The starting design was a 71-residue helical minibinder, set against a helix-turn-helix domain-containing protein from Desulfovibrio.

Target sequence: MEIAFPEAYARILEATGCDGQADLAQELGIPQALISDSRRRGEIRAEILLALLEQFAFAPHWICTGEGQRHFNALDQLQKINGYLKEKLENARSRFVSTQAHEGGSNE

Starting design: SEEELRAFAEVVIIFLRRRLAPLKEYGVDVEAYLERLKKRIRENAKSKEDIQELAKKKIDPIIDDLVRRLQ

Folding the sequences together gives this model.
Amino acid sequence: MEIAFPEAYARILEATGCDGQADLAQELGIPQALISDSRRRGEIRAEILLALLEQFAFAPHWICTGEGQRHFNALDQLQKINGYLKEKLENARSRFVSTQAHEGGSNE
Amino acid sequence: SEEELRAFAEVVIIFLRRRLAPLKEYGVDVEAYLERLKKRIRENAKSKEDIQELAKKKIDPIIDDLVRRLQ
């Protein structure tokens, strides 16, 4: 993802109300190392973009470029994909548990 | 707009990569499925709903692959 990183990082801090890297990491609930790596490489990690999307609805395109809508306005469509995935995983989990009765085993 | 569709597609791919990453532990080639999805989106999608439907269609074979590997 192509970005003008110094502007994007400043945009993140301003939009979240955070005072720096440690504050941002705590606010997003992600390891500070992810933010450090992003700053060092000049690239915003996907984990950071998704945390911003999930917690603030900030559009990754806006975060990266400053252009377009600040808020991601397709959360309904994304939630439909998420709901479908959750349903399929639950269905598979049910079948997996039934199959595993002979082998023993667990997953999380 | 084309930029909005591209932005939405990027979000969908980022989201799916993160949610499906644990399936790699079971041998599912998640990245290969995602590359095929990206190609289908580039070639066929003209709306956010198109992207939504293409993503759902790709989820089916990924989950089937997981189930086969668990059995």

The binder rested on its first and third helices. In the first, Phe8, Val11, Val12, Ile14 and Phe15 covered a largely nonpolar target surface that included Leu50, Pro60, Phe72, Leu78 and Ile81. The third ran along the target helix stretching from Gln77 to Phe96. All structures and outcomes here were computed, and none came from an assay.

The first design had arginine in place of Gln71, and the predicted binding verdict was neutral. The glutamine, at the binder's tip, had made no steady target contact. The arginine only brought a like charge near the target's Arg95, and the starting design remained the running best.

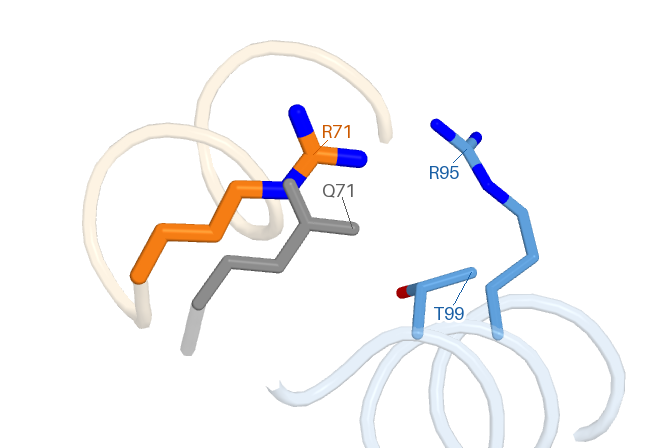
Arginine in place of Gln71 near target Arg95 and Thr99, with the old side chain gray, the new one orange and target residues blue. The close-ups each come from a single predicted structure, whose polar contacts are dashed; the text follows the consensus of the predictions, so the two can differ.

Introducing isoleucine in place of Phe15 and phenylalanine in place of Arg19 sharply lowered the predicted affinity. Phe15 had packed against the target's Leu78 and Asn82, and Arg19 against its Leu85. The variant had no reliable pose, so neither mutation could be blamed individually, and both were dropped.

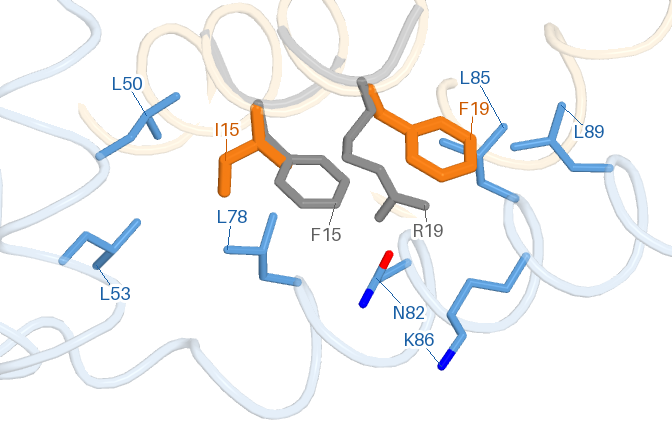
Isoleucine at 15 and phenylalanine at 19, laid onto the earlier pose near target Leu50, Leu78, Asn82 and Leu85.

Next to the running best, a design with proline in place of Phe8 and isoleucine in place of Val67 was predicted to bind far worse. Phe8 had lain against the target's Phe72, Ala74 and Gln77, and Val67 against its Ala92 and Arg95. No dependable pose emerged. Proline was the likelier culprit, since it removes the aromatic ring and disrupts helical hydrogen bonding, but it was not tested alone.

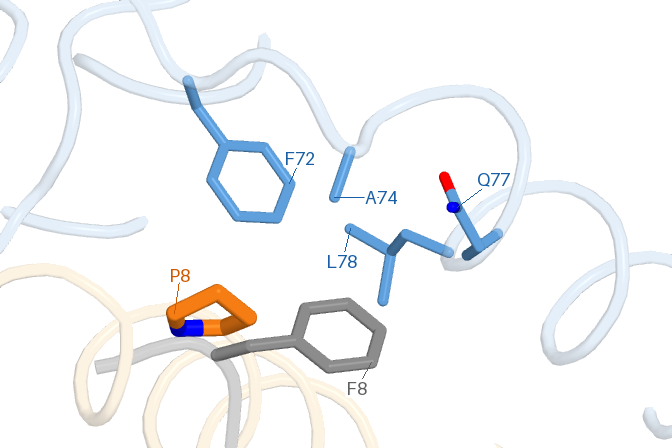
Proline in place of Phe8, laid onto the earlier pose beside target Phe72, Ala74, Gln77 and Leu78.

With arginine in place of Lys46, the design was modelled as an equally effective binder. This loop position kept its charge and held no steady target contact either way. A new contact elsewhere, between binder Glu10 and target Met1, brought no evident benefit, and the running best stood.

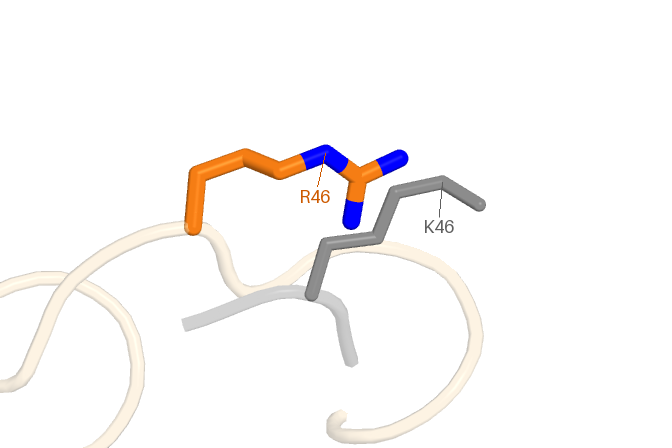
Arginine in place of Lys46, with no target residue close enough to be drawn.

For phenylalanine in place of Ile59 together with isoleucine in place of Val67, the computed verdict was unfavorable. Ile59 had fitted against the target's Tyr84, Leu85 and Lys88, whereas the ring touched Ile81 and gave up Lys88. Position 67 kept target Ala92 but lost Arg95. Binder Asp60 also lost its hydrogen bond and packing with target Tyr84, and binder Gln52 left target Lys80. The added bulk may have disturbed the fit between the helices, and the pair was discarded.

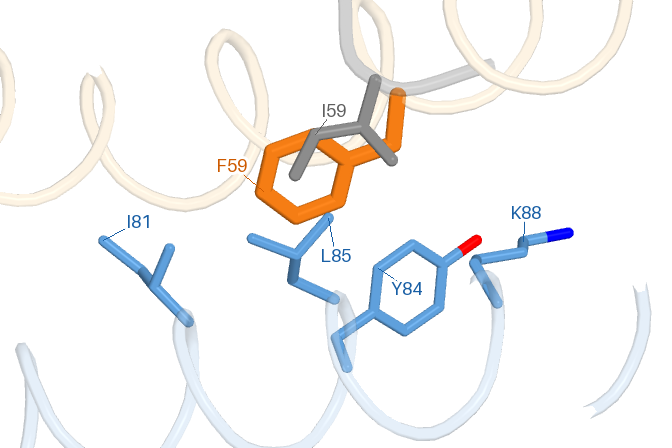
Phenylalanine in place of Ile59 among target Ile81, Tyr84, Leu85 and Lys88.

Introducing tryptophan in place of Lys56 left the predicted affinity about where it was. The lysine had touched only the target's Tyr84. Tryptophan kept that contact, added Lys80 and Ile81, and hydrogen-bonded to the Lys80 backbone, while binder Phe8 picked up target Leu78. Why these additions did not help was unclear, and the lysine stayed.

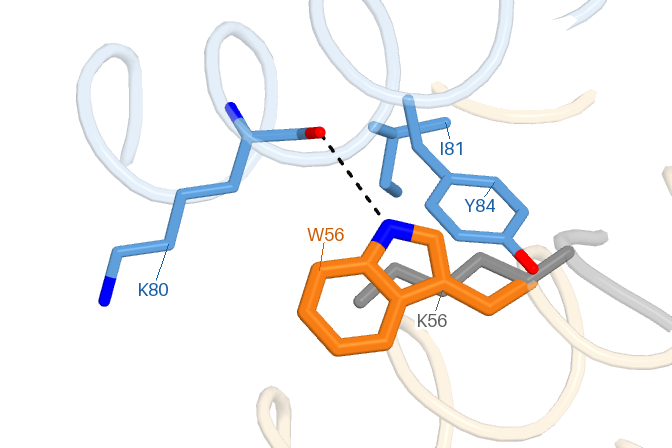
Tryptophan in place of Lys56 beside target Lys80, Ile81 and Tyr84.

Compared with the running best, a design with methionine in place of Ile14 and arginine in place of Gln52 was expected to bind better. Ile14 had reached only the target's Leu50, while the longer, flexible methionine also met Ala46, Leu49 and Pro60. Arg52 kept the packing against target Lys80 and Ile81 and added a hydrogen bond to Gln77, despite the like charge of Lys80. Either mutation could have supplied the gain, and both passed into the new running best.

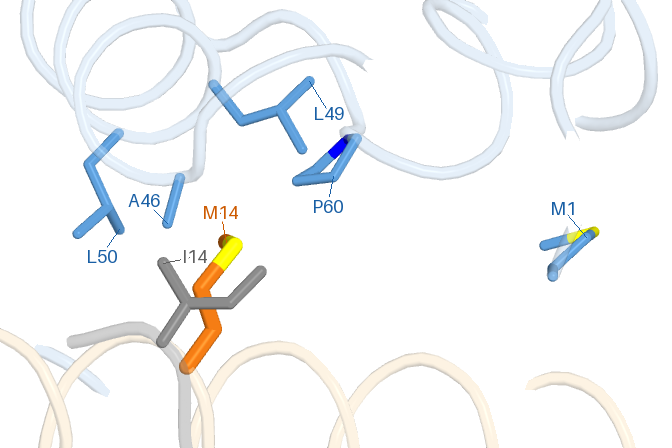
Methionine in place of Ile14 near target Ala46, Leu49, Leu50 and Pro60.

Valine in place of Arg18 made a far stronger predicted binder. The arginine had packed against the target's Glu47 and Leu50. Valine kept both and added Ala46, and binder Phe15 gained target Ile81. A compact nonpolar side chain probably suited this patch better than a long charged one, even with a glutamate nearby. This design became the running best.

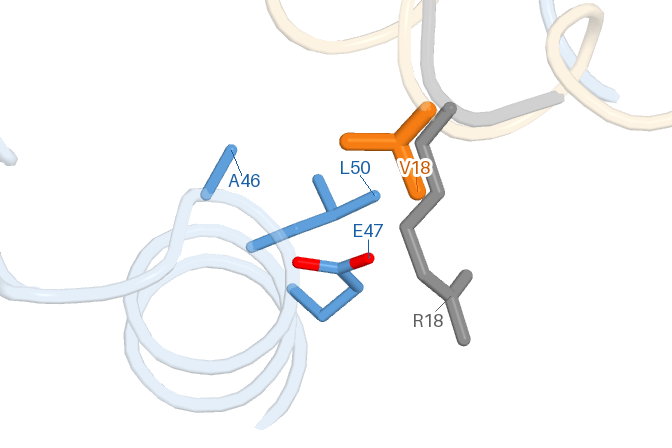
Valine in place of Arg18 against target Ala46, Glu47 and Leu50.

With tryptophan in place of Met14 and glutamine in place of Leu70, the modelled verdict was unfavorable. Tryptophan retained the target's Leu49, Leu50 and Pro60 but lost Ala46, and the more polar glutamine still lay against its Phe96. Binder Val11 lost target Pro60 and binder Phe15 lost target Ile81, although binder Arg19 gained a hydrogen bond to target Asn82. The rigid ring may have crowded its neighbors, or the glutamine may have been a poorer partner for Phe96. Neither was kept.

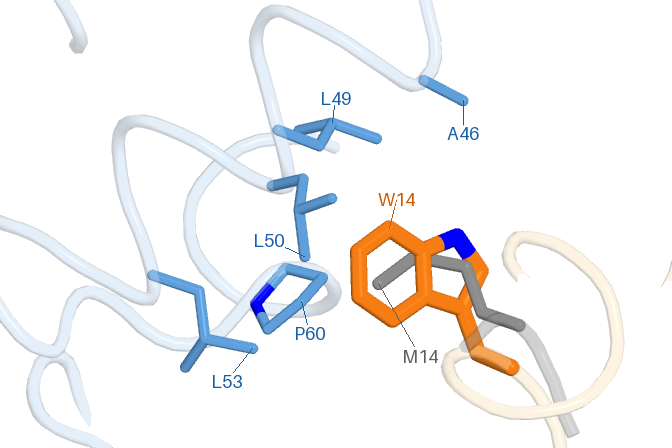
Tryptophan in place of Met14 near target Ala46, Leu49, Leu50 and Pro60.

Introducing isoleucine in place of Glu49 and valine in place of Ile63 greatly reduced the computed affinity. In the running best, Glu49 had hydrogen-bonded to the target's Gln77, which an isoleucine side chain cannot do, and Ile63 had packed against its Lys88 and Leu89. The variant found no trustworthy pose, leaving no new contacts to compare, and was set aside.

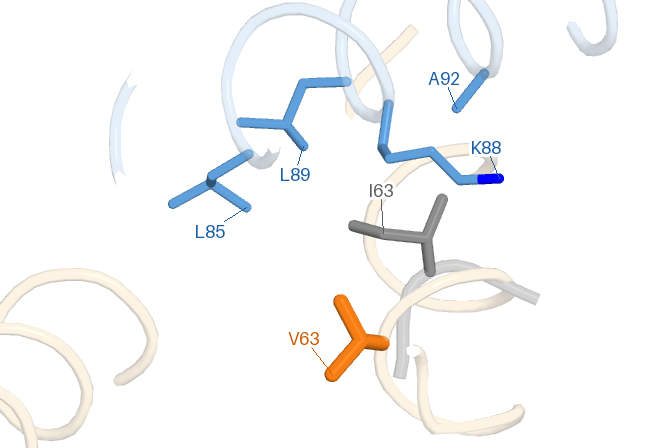
Valine in place of Ile63, laid onto the earlier pose near target Leu85, Lys88, Leu89 and Ala92.

Beside the running best, the variant with phenylalanine in place of Lys56 was predicted to bind much worse. The pose shifted, the lysine's contact with target Tyr84 disappeared, and the ring only grazed target Ile81. Bulk alone was an unlikely explanation, since the larger tryptophan had been tolerated, albeit in an earlier binder. Both lysine and tryptophan can donate a side-chain hydrogen bond, which might have mattered, but the contacts did not settle it. Lys56 was retained.

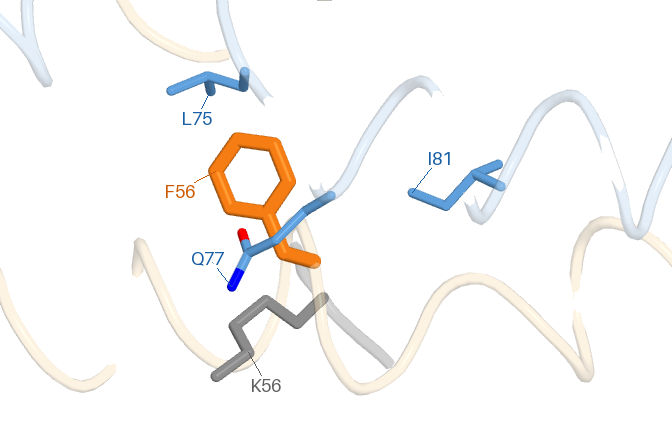
Phenylalanine in place of Lys56, with the old binder laid onto the new pose near target Leu75, Gln77 and Ile81.

Lysine in place of Glu43 gave a design expected to bind about as well as the running best. Neither side chain made steady target contact from the binder's second helix, which probably explained why the charge reversal mattered so little. It was not adopted.

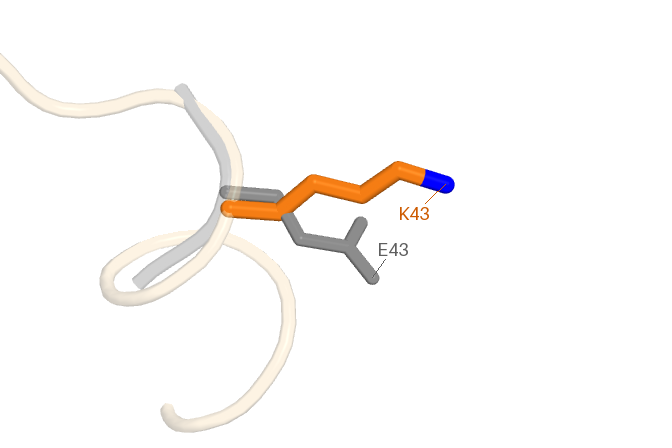
Lysine in place of Glu43, with no target residue near enough to be shown.

For arginine in place of Glu2 and lysine in place of Arg19, the predicted verdict was neutral. Position 2 had no lasting target contact before or after. Lysine preserved the salt bridge that Arg19 by then made with target Glu54, but lost the packing on target Leu85, and binder Phe15 lost target Ile81. Either positive side chain appeared adequate here, and the running best was unchanged.

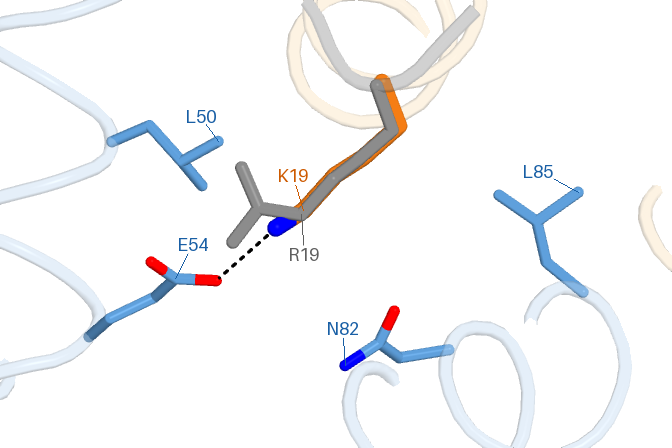
Lysine in place of Arg19 near target Leu50, Glu54, Asn82 and Leu85.

Introducing valine in place of Ile63 on its own roughly maintained the modelled affinity. The shorter side chain kept the target's Lys88 and let go of Leu89. This tolerance pointed to the loss of binder Glu49, alone or in combination, as the source of the earlier large drop. Ile63 stayed.

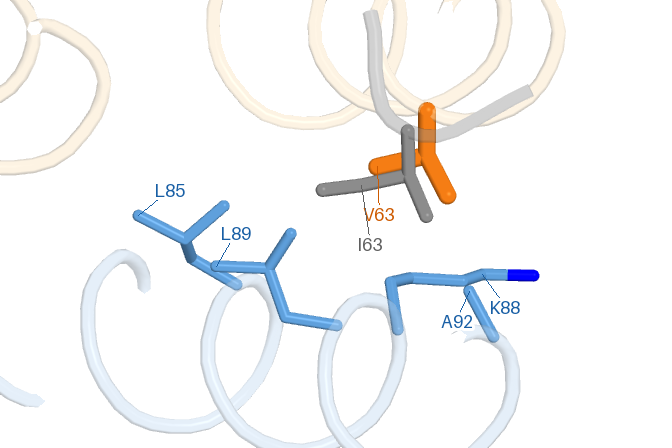
Valine in place of Ile63 beside target Leu85, Lys88, Leu89 and Ala92.

Against the running best, the design with valine in place of Phe15 was computed to bind worse. The ring had spanned the target's Leu50, Leu78, Ile81, Asn82 and Leu85, while valine reached only Leu50 and Leu78. The site seemed to need a large side chain to bridge the two target helices, consistent with the earlier setback that included isoleucine here. Phe15 was kept.

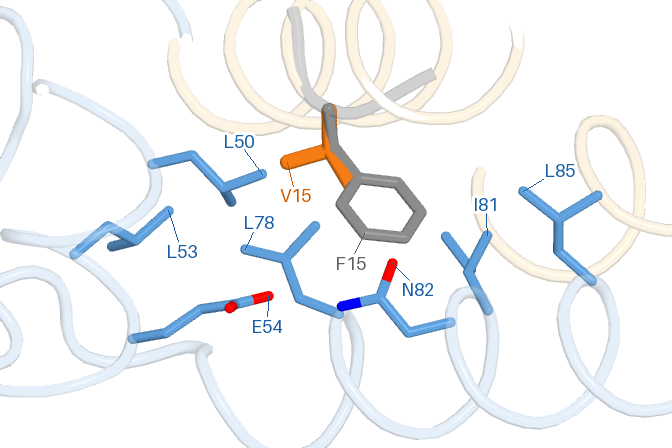
Valine in place of Phe15 among target Leu50, Leu78, Ile81, Asn82 and Leu85.

With glutamate in place of Ala7 and glycine in place of Arg17, the design was a stronger predicted binder than the running best. Ala7 had made no steady target contact, and the glutamate only brushed the target's Ala59, His61 and Phe72. Position 17 had no steady contact in either form. The contacts did not explain the gain, and both mutations were carried forward.

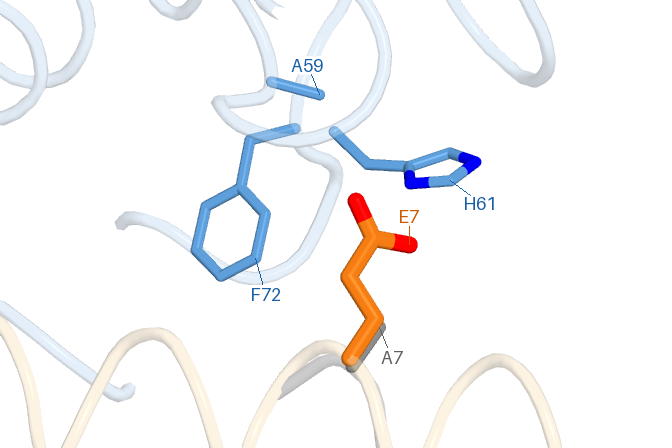
Glutamate in place of Ala7 near target Ala59, His61 and Phe72.

That design was the best overall, carrying Glu7, Met14, Gly17, Val18 and Arg52. It had a confidently modelled interface and was predicted to bind far better than the start.

Final design: SEEELREFAEVVIMFLGVRLAPLKEYGVDVEAYLERLKKRIRENAKSKEDIRELAKKKIDPIIDDLVRRLQ

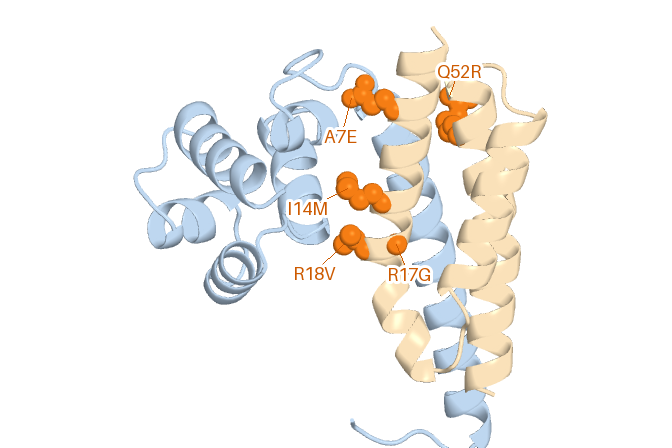
The whole final complex, with the target pale blue, the binder pale orange and the side chains that differ from the start as orange spheres.

On the binder's first helix, the predictions favored a continuous nonpolar face. Phe8 and Val11 covered the region around target Phe72, the large ring of Phe15 spanned target Leu50, Leu78 and Ile81, and flexible Met14 and compact Val18 met target Ala46 and Leu50. Valine at 18 was the one mutation that improved the prediction on its own. At the edge, either arginine or lysine at 19 paired with target Glu54.

On the third helix, the favored designs had aliphatic side chains at 59, 63, 67 and 70 along the target's Tyr84 to Phe96 stretch, with valine tolerated at 63. Polar contacts flanked them: binder Glu49 and Arg52 with target Gln77, binder Asp60 with target Tyr84 and Lys88, and binder Asp64 with target Arg95.

The predictions argued against shrinking Phe15, restoring arginine at 18 or putting phenylalanine at 56. Proline at 8, tryptophan at 14, phenylalanine at 19 or 59, isoleucine at 49 or 67 and glutamine at 70 were also suspect, though each appeared only alongside another mutation.